The binder covered a patch of 6,7-dimethyl-8-ribityllumazine synthase formed by two helical segments, the end of a strand and the loops beside them. This surface offered a mixture of aromatic and aliphatic side chains, charged groups and exposed backbone.

Target sequence: MTEIAPDSNGEGLRVCIVVAEWNAFVTHKLLEGAKSGLRENGVQSDDITIAWVPGSFEVPAATRWSAESGRFDAVIALGTVIKGETDHYEHIASQAAAGIMETSQATGVPVVFGVLTCETPEQALDRAGGTQGNKGEEAATAAIQMARLRQRLA

Starting sequence of the 90-residue minibinder: GKHFSESDVIRVLKEIDPSLEDFLKMIKENDPEAYDYLMDEMEALNEEYLRKAAQALRNHYRWVKKNGKTAKKAISVAKAIVEEYSELQQ

The predicted pose of the binder on its target:
């Protein structure tokens, strides 16, 4: 029986962060968490690419372009959708998650979903460096672990 | 350094959305210390970041009116918005 332990060593990994501008007061905090998580785990600043998109609805397209490019070992998707901003809140969140999952499966490149779906702006802030930690930092750790797991399994 | 006077900040906010004057009035009436803090922070933003903060405040105030949040919660998020742009400018 062989067990592959989680590997958070980011040295030499190339990572793209796709981040939505909509709700920037939250997504900037998610981005800083993601950058911090990558760098603390050994990813070099020159190996981090940041791509801004208008909103969470555009995140799947940019993650697909990034994953298909062959330039990255992992992609992190960051965004924030707050209930009440649109009548289609649940559909936007579900479609973003589905698009990201499909991208990862089709390309073999890990794409980590860090798009917050919250009922209030306060809940989003709590998860972007507030009382519930930083989901961007968690996404960075997951991206590294998945990139290393792929290397071990492929 | 400050880029704007208080009256200049108010003028820029009103250019983005006239209802922001109502939002500032509500903040001042409910929490004068928060008003002074927000105004000091916005006076120190450059024009680009002040306009971005104003757009975010407009979106937040529209959300507050639609969803009926308390003044305390509305003000807390307004502070988080302005603080983020202050941090980004530094």
């Amino acid at each position: 029986m062989t067990e592959i332990a989680p590997d958070s060593n980011g040295e030499g990994l190339r990572v793209c962060i796709v981040v939505a501008e909509w709700n920037a007061f939250v997504t900037h905090k998610l981005l800083e968490g993601a950058k911090s998580g990558l760098r603390e785990n050994g990813v070099q600043s020159d190996d981090i690419t940041i791509a801004w998109v208008p909103g969470s609805f555009e995140v799947p397209a940019a993650t697909r372009w990034s994953a298909e490019s062959g330039r990255f070992d992992a992609v992190i998707a960051l965004g924030t959708v707050i209930k009440g901003e649109t009548d289609h809140y649940e559909h936007i969140a579900s479609q973003a998650a589905a698009g990201i999952m499909e991208t990862s499966q089709a390309t073999g490149v890990p794409v980590v979903f860090g798009v917050l779906t919250c009922e209030t702006p306060e809940q989003a802030l709590d998860r972007a460096g507030g009382t519930q930690g930083n989901k961007g930092e968690e996404a960075a750790t997951a991206a590294i672990q998945m990139a290393r797991l792929r290397q071990r399994l492929a | 350094g400050k880029h704007f006077s208080e009256s200049d900040v108010i003028r820029v906010l009103k250019e983005i959305d006239p209802s922001l004057e109502d939002f500032l009035k509500m903040i001042k009436e409910n929490d004068p210390e928060a008003y002074d803090y927000l105004m000091d922070e916005m006076e120190a933003l450059n024009e680009e970041y002040l306009r971005k903060a104003a757009q975010a405040l407009r979106n937040h105030y529209r959300w507050v009116k639609k969803n009926g949040k308390t003044a305390k919660k509305a003000i807390s998020v307004a502070k988080a918005i302005v603080e983020e742009y202050s941090e980004l400018q530094q």

All structures and outcomes described here were computed, and none was measured.

In the starting model, the binder engaged the target mainly through its fourth and fifth helices. On helix 4, Trp63 lay against target Ile82, Gly84, Thr120 and Pro121 and hydrogen-bonded to the backbone of target Lys83, while binder Lys66 bonded to the backbone of target Gly84. On helix 5, Val77, Ile81 and Glu84 gathered around target Phe25, Ala80 met target Leu125, and Leu88 rested on target His28. Each design made one replacement in the working design, the best sequence up to that point, and was compared with it.

The first design carried A56E, in helix 4, and the modelled interaction became much stronger. Binder Ala56 had made no steady contact with the target. The longer glutamate reached target Ala24 and Phe25, lay against both and hydrogen-bonded to their backbone. These residues sat at the beginning of a helix, where free backbone NH groups and a partial positive charge typically suit a carboxylate, which probably explained the gain. Glu56 entered the working design.

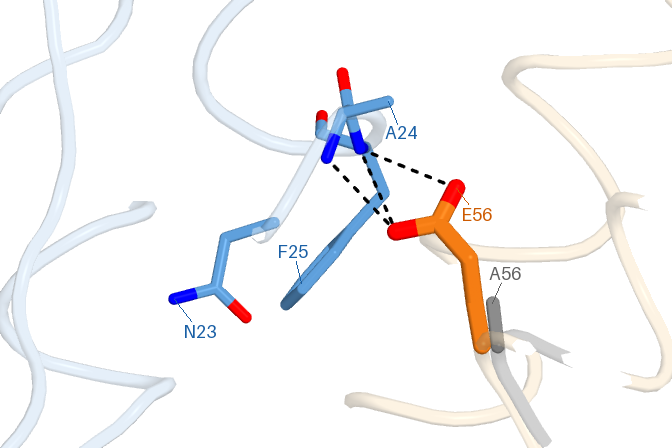
A56E beside target Asn23, Ala24 and Phe25, with the old side chain in gray, the new one in orange and target residues in blue. The close-ups each come from a single predicted structure, whose polar contacts are dashed; only those that persist from model to model count as bonds in the text.

I81T, in helix 5, brought a large predicted loss. Binder Ile81 had pressed against the ring of target Phe25, and with threonine the binder could not be placed reliably on the target. A shorter, more polar side chain presumably covered the ring poorly. Ile81 was retained.

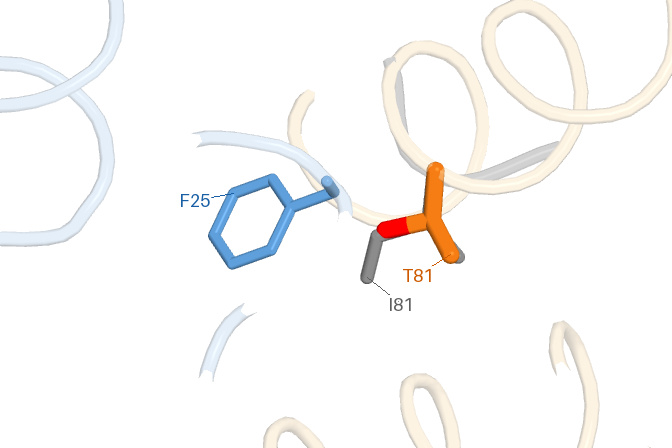
I81T next to target Phe25.

With E56K, predicted binding was much weaker. The glutamate had bonded to the backbone of target Ala24 and Phe25, whereas the lysine design had no dependable binding arrangement. Lysine cannot accept hydrogen bonds from backbone NH groups, and its positive charge was probably unwelcome at the start of a helix.

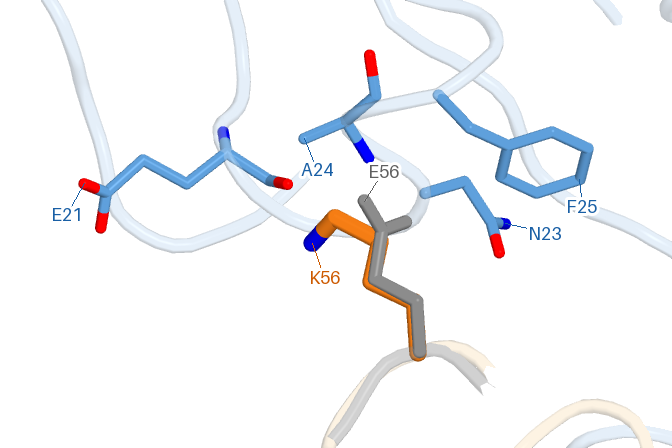
E56K overlaid on the working design's pose, near target Glu21, Asn23, Ala24 and Phe25.

E56V, at the same position, also weakened the modelled interaction greatly. No well-defined complex emerged, so the contacts of valine could not be read. Valine has neither a positive charge nor a side-chain hydrogen-bond acceptor, which suggested that merely avoiding repulsion was not enough beside target Ala24 and Phe25. Glu56 stayed.

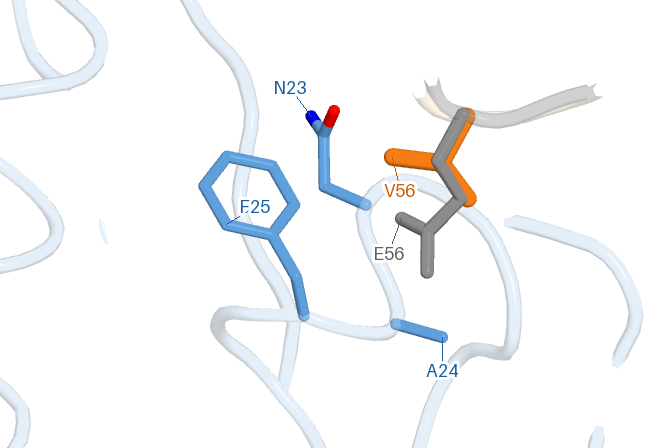
E56V overlaid on the working design's pose, with target Asn23, Ala24 and Phe25.

A large predicted loss followed E84R in helix 5. Binder Glu84 had contacted target Phe25 and His28 and formed a salt bridge with target Lys29, but with arginine the binder's placement became uncertain. The replacement put a longer, positive side chain near that lysine, so both crowding and repulsion may have contributed.

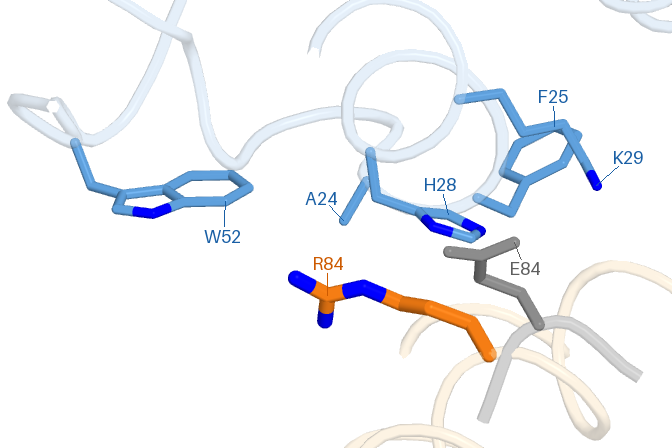
E84R among target Ala24, Phe25, His28, Lys29 and Trp52.

The E84F design had weaker predicted binding. Phenylalanine kept the contacts with target Phe25 and His28 and added one with target Ala24, but the salt bridge disappeared, and binder Leu88 lost its hold on target His28. The bulky ring seemed to gain contact at the expense of a neighbour one helical turn away, and it was not adopted.

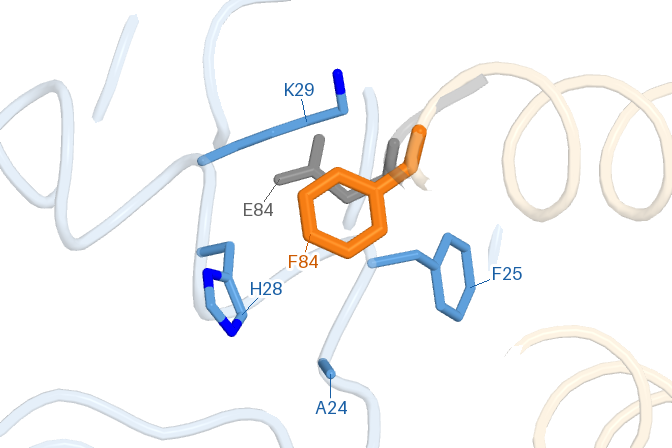
E84F with target Ala24, Phe25, His28 and Lys29.

Y85Q, one position along helix 5, made the modelled interaction weaker. Binder Tyr85 had only grazed target Ala24 and His28, and glutamine made no lasting contact. So small a change at the interface did not readily explain the loss, although the tyrosine may have helped support the binder's own structure. Tyr85 was kept.

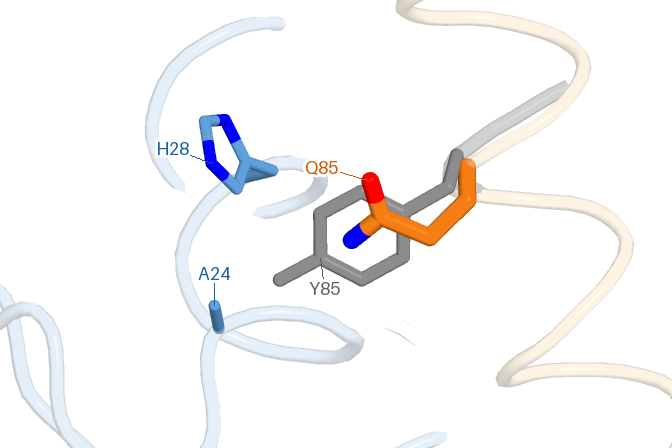
Y85Q near target Ala24 and His28.

V77L, also in helix 5, left predicted binding much weaker. Binder Val77 had fitted among target Phe25, Pro121 and Glu122, touching both helical segments of the site. The leucine design gave no trustworthy model of the complex. Leucine is also hydrophobic, but it is larger and branches farther from the backbone, so the result suggested a space with little tolerance for a different shape. Val77 remained.

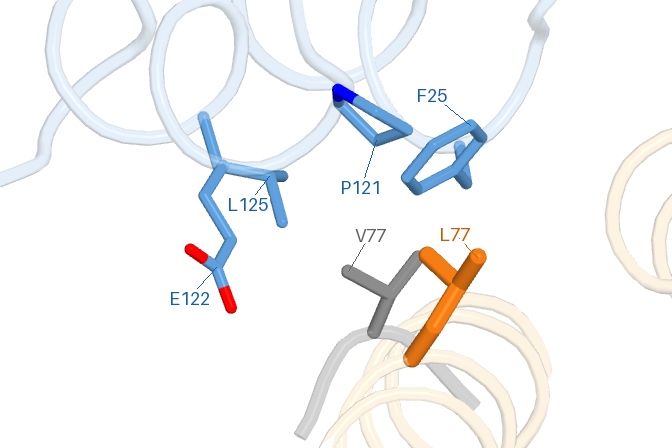
V77L among target Phe25, Pro121, Glu122 and Leu125.

E84N produced a predicted gain. Asparagine gave up the glutamate's salt bridge with target Lys29, preserved the contacts with target Phe25 and His28, and formed a hydrogen bond to that histidine. The salt bridge was therefore dispensable in the model. Set beside arginine and phenylalanine, the result suggested that a compact, neutral side chain suited this position. Asn84 joined Glu56 in the working design.

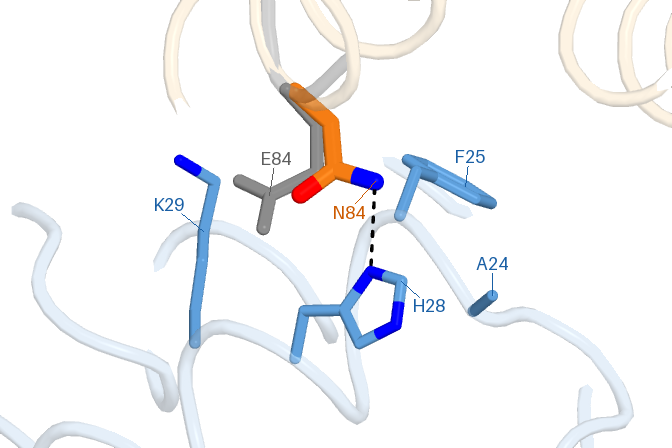
E84N beside target Ala24, Phe25, His28 and Lys29.

With E56T, the modelled interaction became much weaker. Threonine still touched target Phe25, but the contact with target Ala24 and the backbone hydrogen bonds were gone, as was the bond from binder Asn84 to target His28. Although threonine can form hydrogen bonds, it probably lacked the reach and charge needed here. Glu56 was again retained.

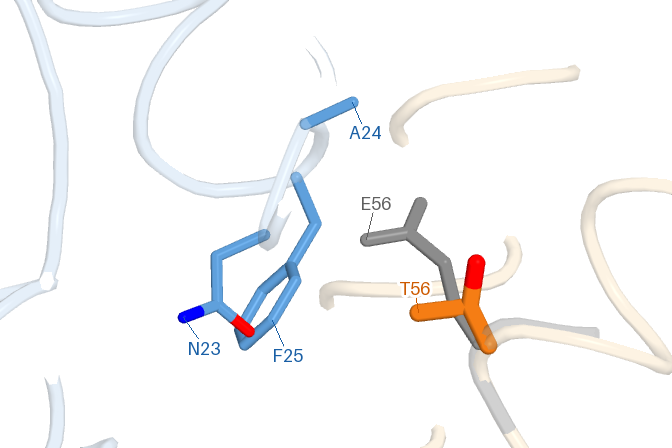
E56T with target Asn23, Ala24 and Phe25.

L88S, near the end of helix 5, left predicted binding about the same. Binder Leu88 had rested against target His28, whereas serine scarcely reached it. This contact apparently contributed little, and with no gain from the replacement the working design kept leucine.

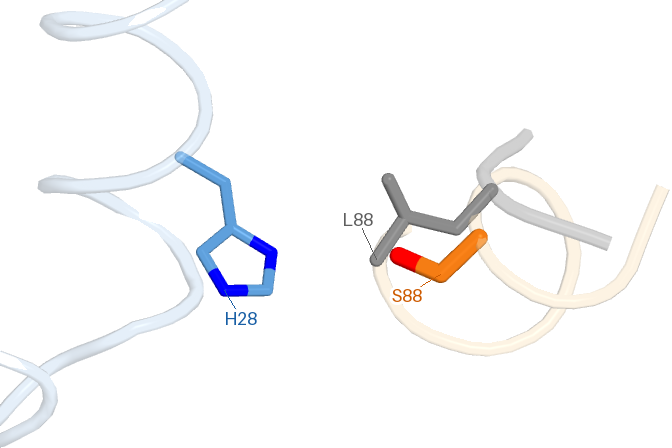
L88S next to target His28.

N84L gave neither a predicted gain nor a loss. Leucine lay against target Ala24 and His28, giving up the asparagine's contact with target Phe25 and its hydrogen bond to the histidine. Binder Glu56 also ceased to pack against target Phe25. New nonpolar contact may have offset these losses, and moderate size without charge seemed to matter more at this position than any particular hydrogen bond. Asn84 stayed.

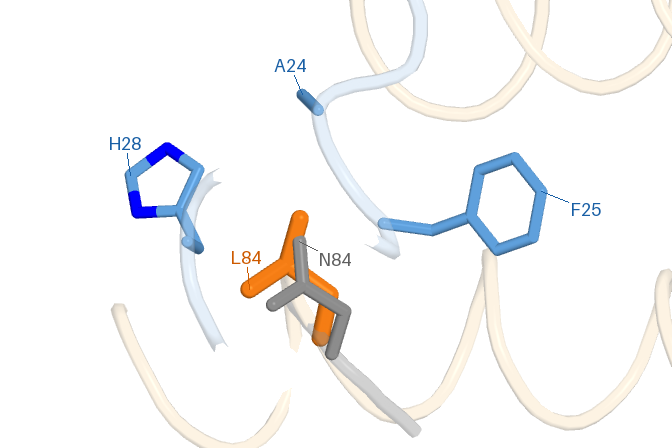
N84L with target Ala24, Phe25 and His28.

K69S, in the loop between helices 4 and 5, strengthened the modelled interaction. In the working design, binder Lys69 only brushed target Thr120, and serine made similarly faint contact with target Glu122. The clearer change came nearby, where binder Lys66 gained a salt bridge with target Asp87. The benefit may thus have been indirect, with the smaller, uncharged loop residue allowing Lys66 to settle closer to the aspartate. Ser69 was carried forward.

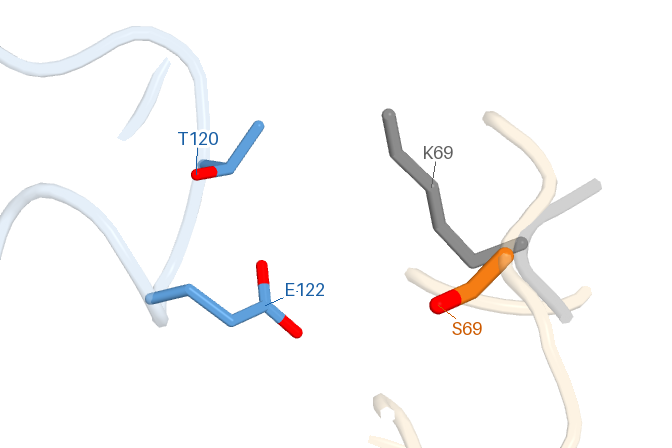
K69S near target Thr120 and Glu122.

Predicted binding was essentially unchanged by L88Y. Tyrosine leaned on target His28 as leucine had, and its ring and hydroxyl brought no new steady contact. The working design kept Leu88.

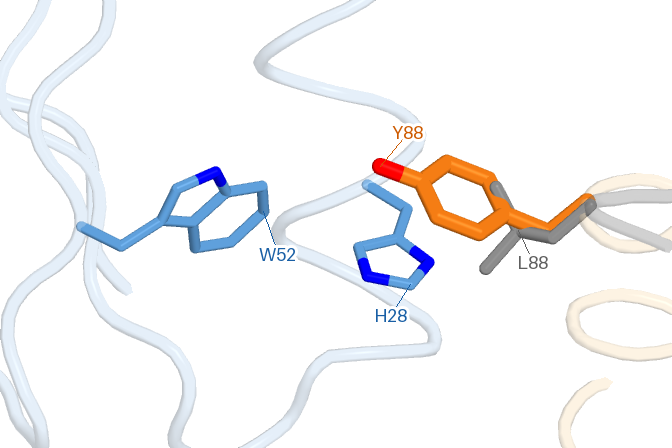
L88Y with target His28 and Trp52.

L88S, now made in the presence of Ser69, again left the modelled interaction about as strong as before. Leucine's contact with target His28 dwindled to a light touch with serine. Small polar, aliphatic and aromatic side chains had all fared alike here, as might be expected at the edge of an interface, and leucine remained.

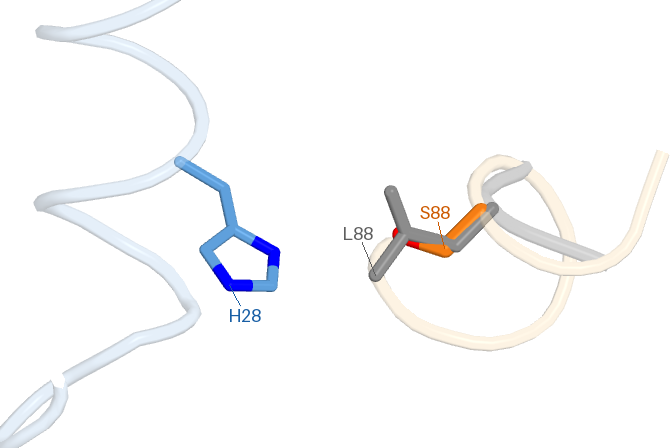
L88S beside target His28.

The best design overall combined A56E, E84N and K69S. Its predicted binding was much stronger than that of the starting design, and its interface was modelled with confidence.

Final sequence: GKHFSESDVIRVLKEIDPSLEDFLKMIKENDPEAYDYLMDEMEALNEEYLRKAAQELRNHYRWVKKNGSTAKKAISVAKAIVENYSELQQ

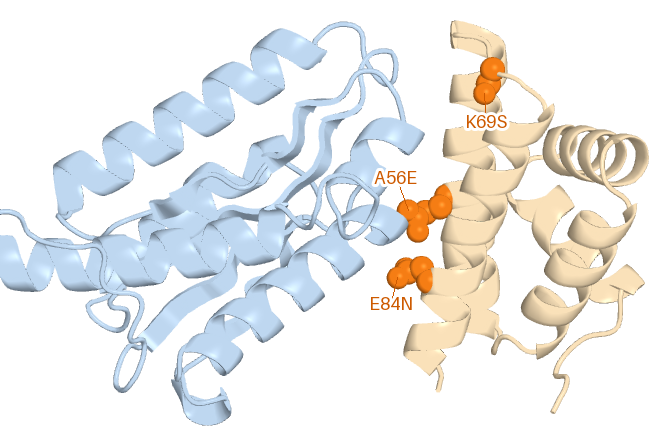
The whole final complex, with the target in pale blue, the binder in pale orange and the side chains changed by A56E, K69S and E84N as orange spheres.

Taken together, the predictions favored a binder that satisfied the target's exposed backbone and fitted closely around target Phe25. Binder position 56 called for glutamate, whose carboxylate could reach the backbone of target Ala24 and Phe25; alanine, valine, threonine and lysine all fared much worse. Binder Val77 and Ile81 supplied the hydrophobic fit, and enlarging the first to leucine or reducing the second to threonine brought large predicted losses. Binder Trp63 and Lys66 held the target loop around Gly84, while binder Asn59, Lys73 and Ala80 met target Trp22, Glu122 and Leu125, respectively, although none of these binder positions was varied.

At binder position 84, the models preferred a neutral side chain of moderate size, asparagine or leucine, and disfavored phenylalanine and especially arginine. They also preferred tyrosine to glutamine at position 85 and serine to lysine at loop position 69, despite little direct contact at either. Position 88 allowed the most freedom, accepting leucine, serine or tyrosine with little change in predicted binding.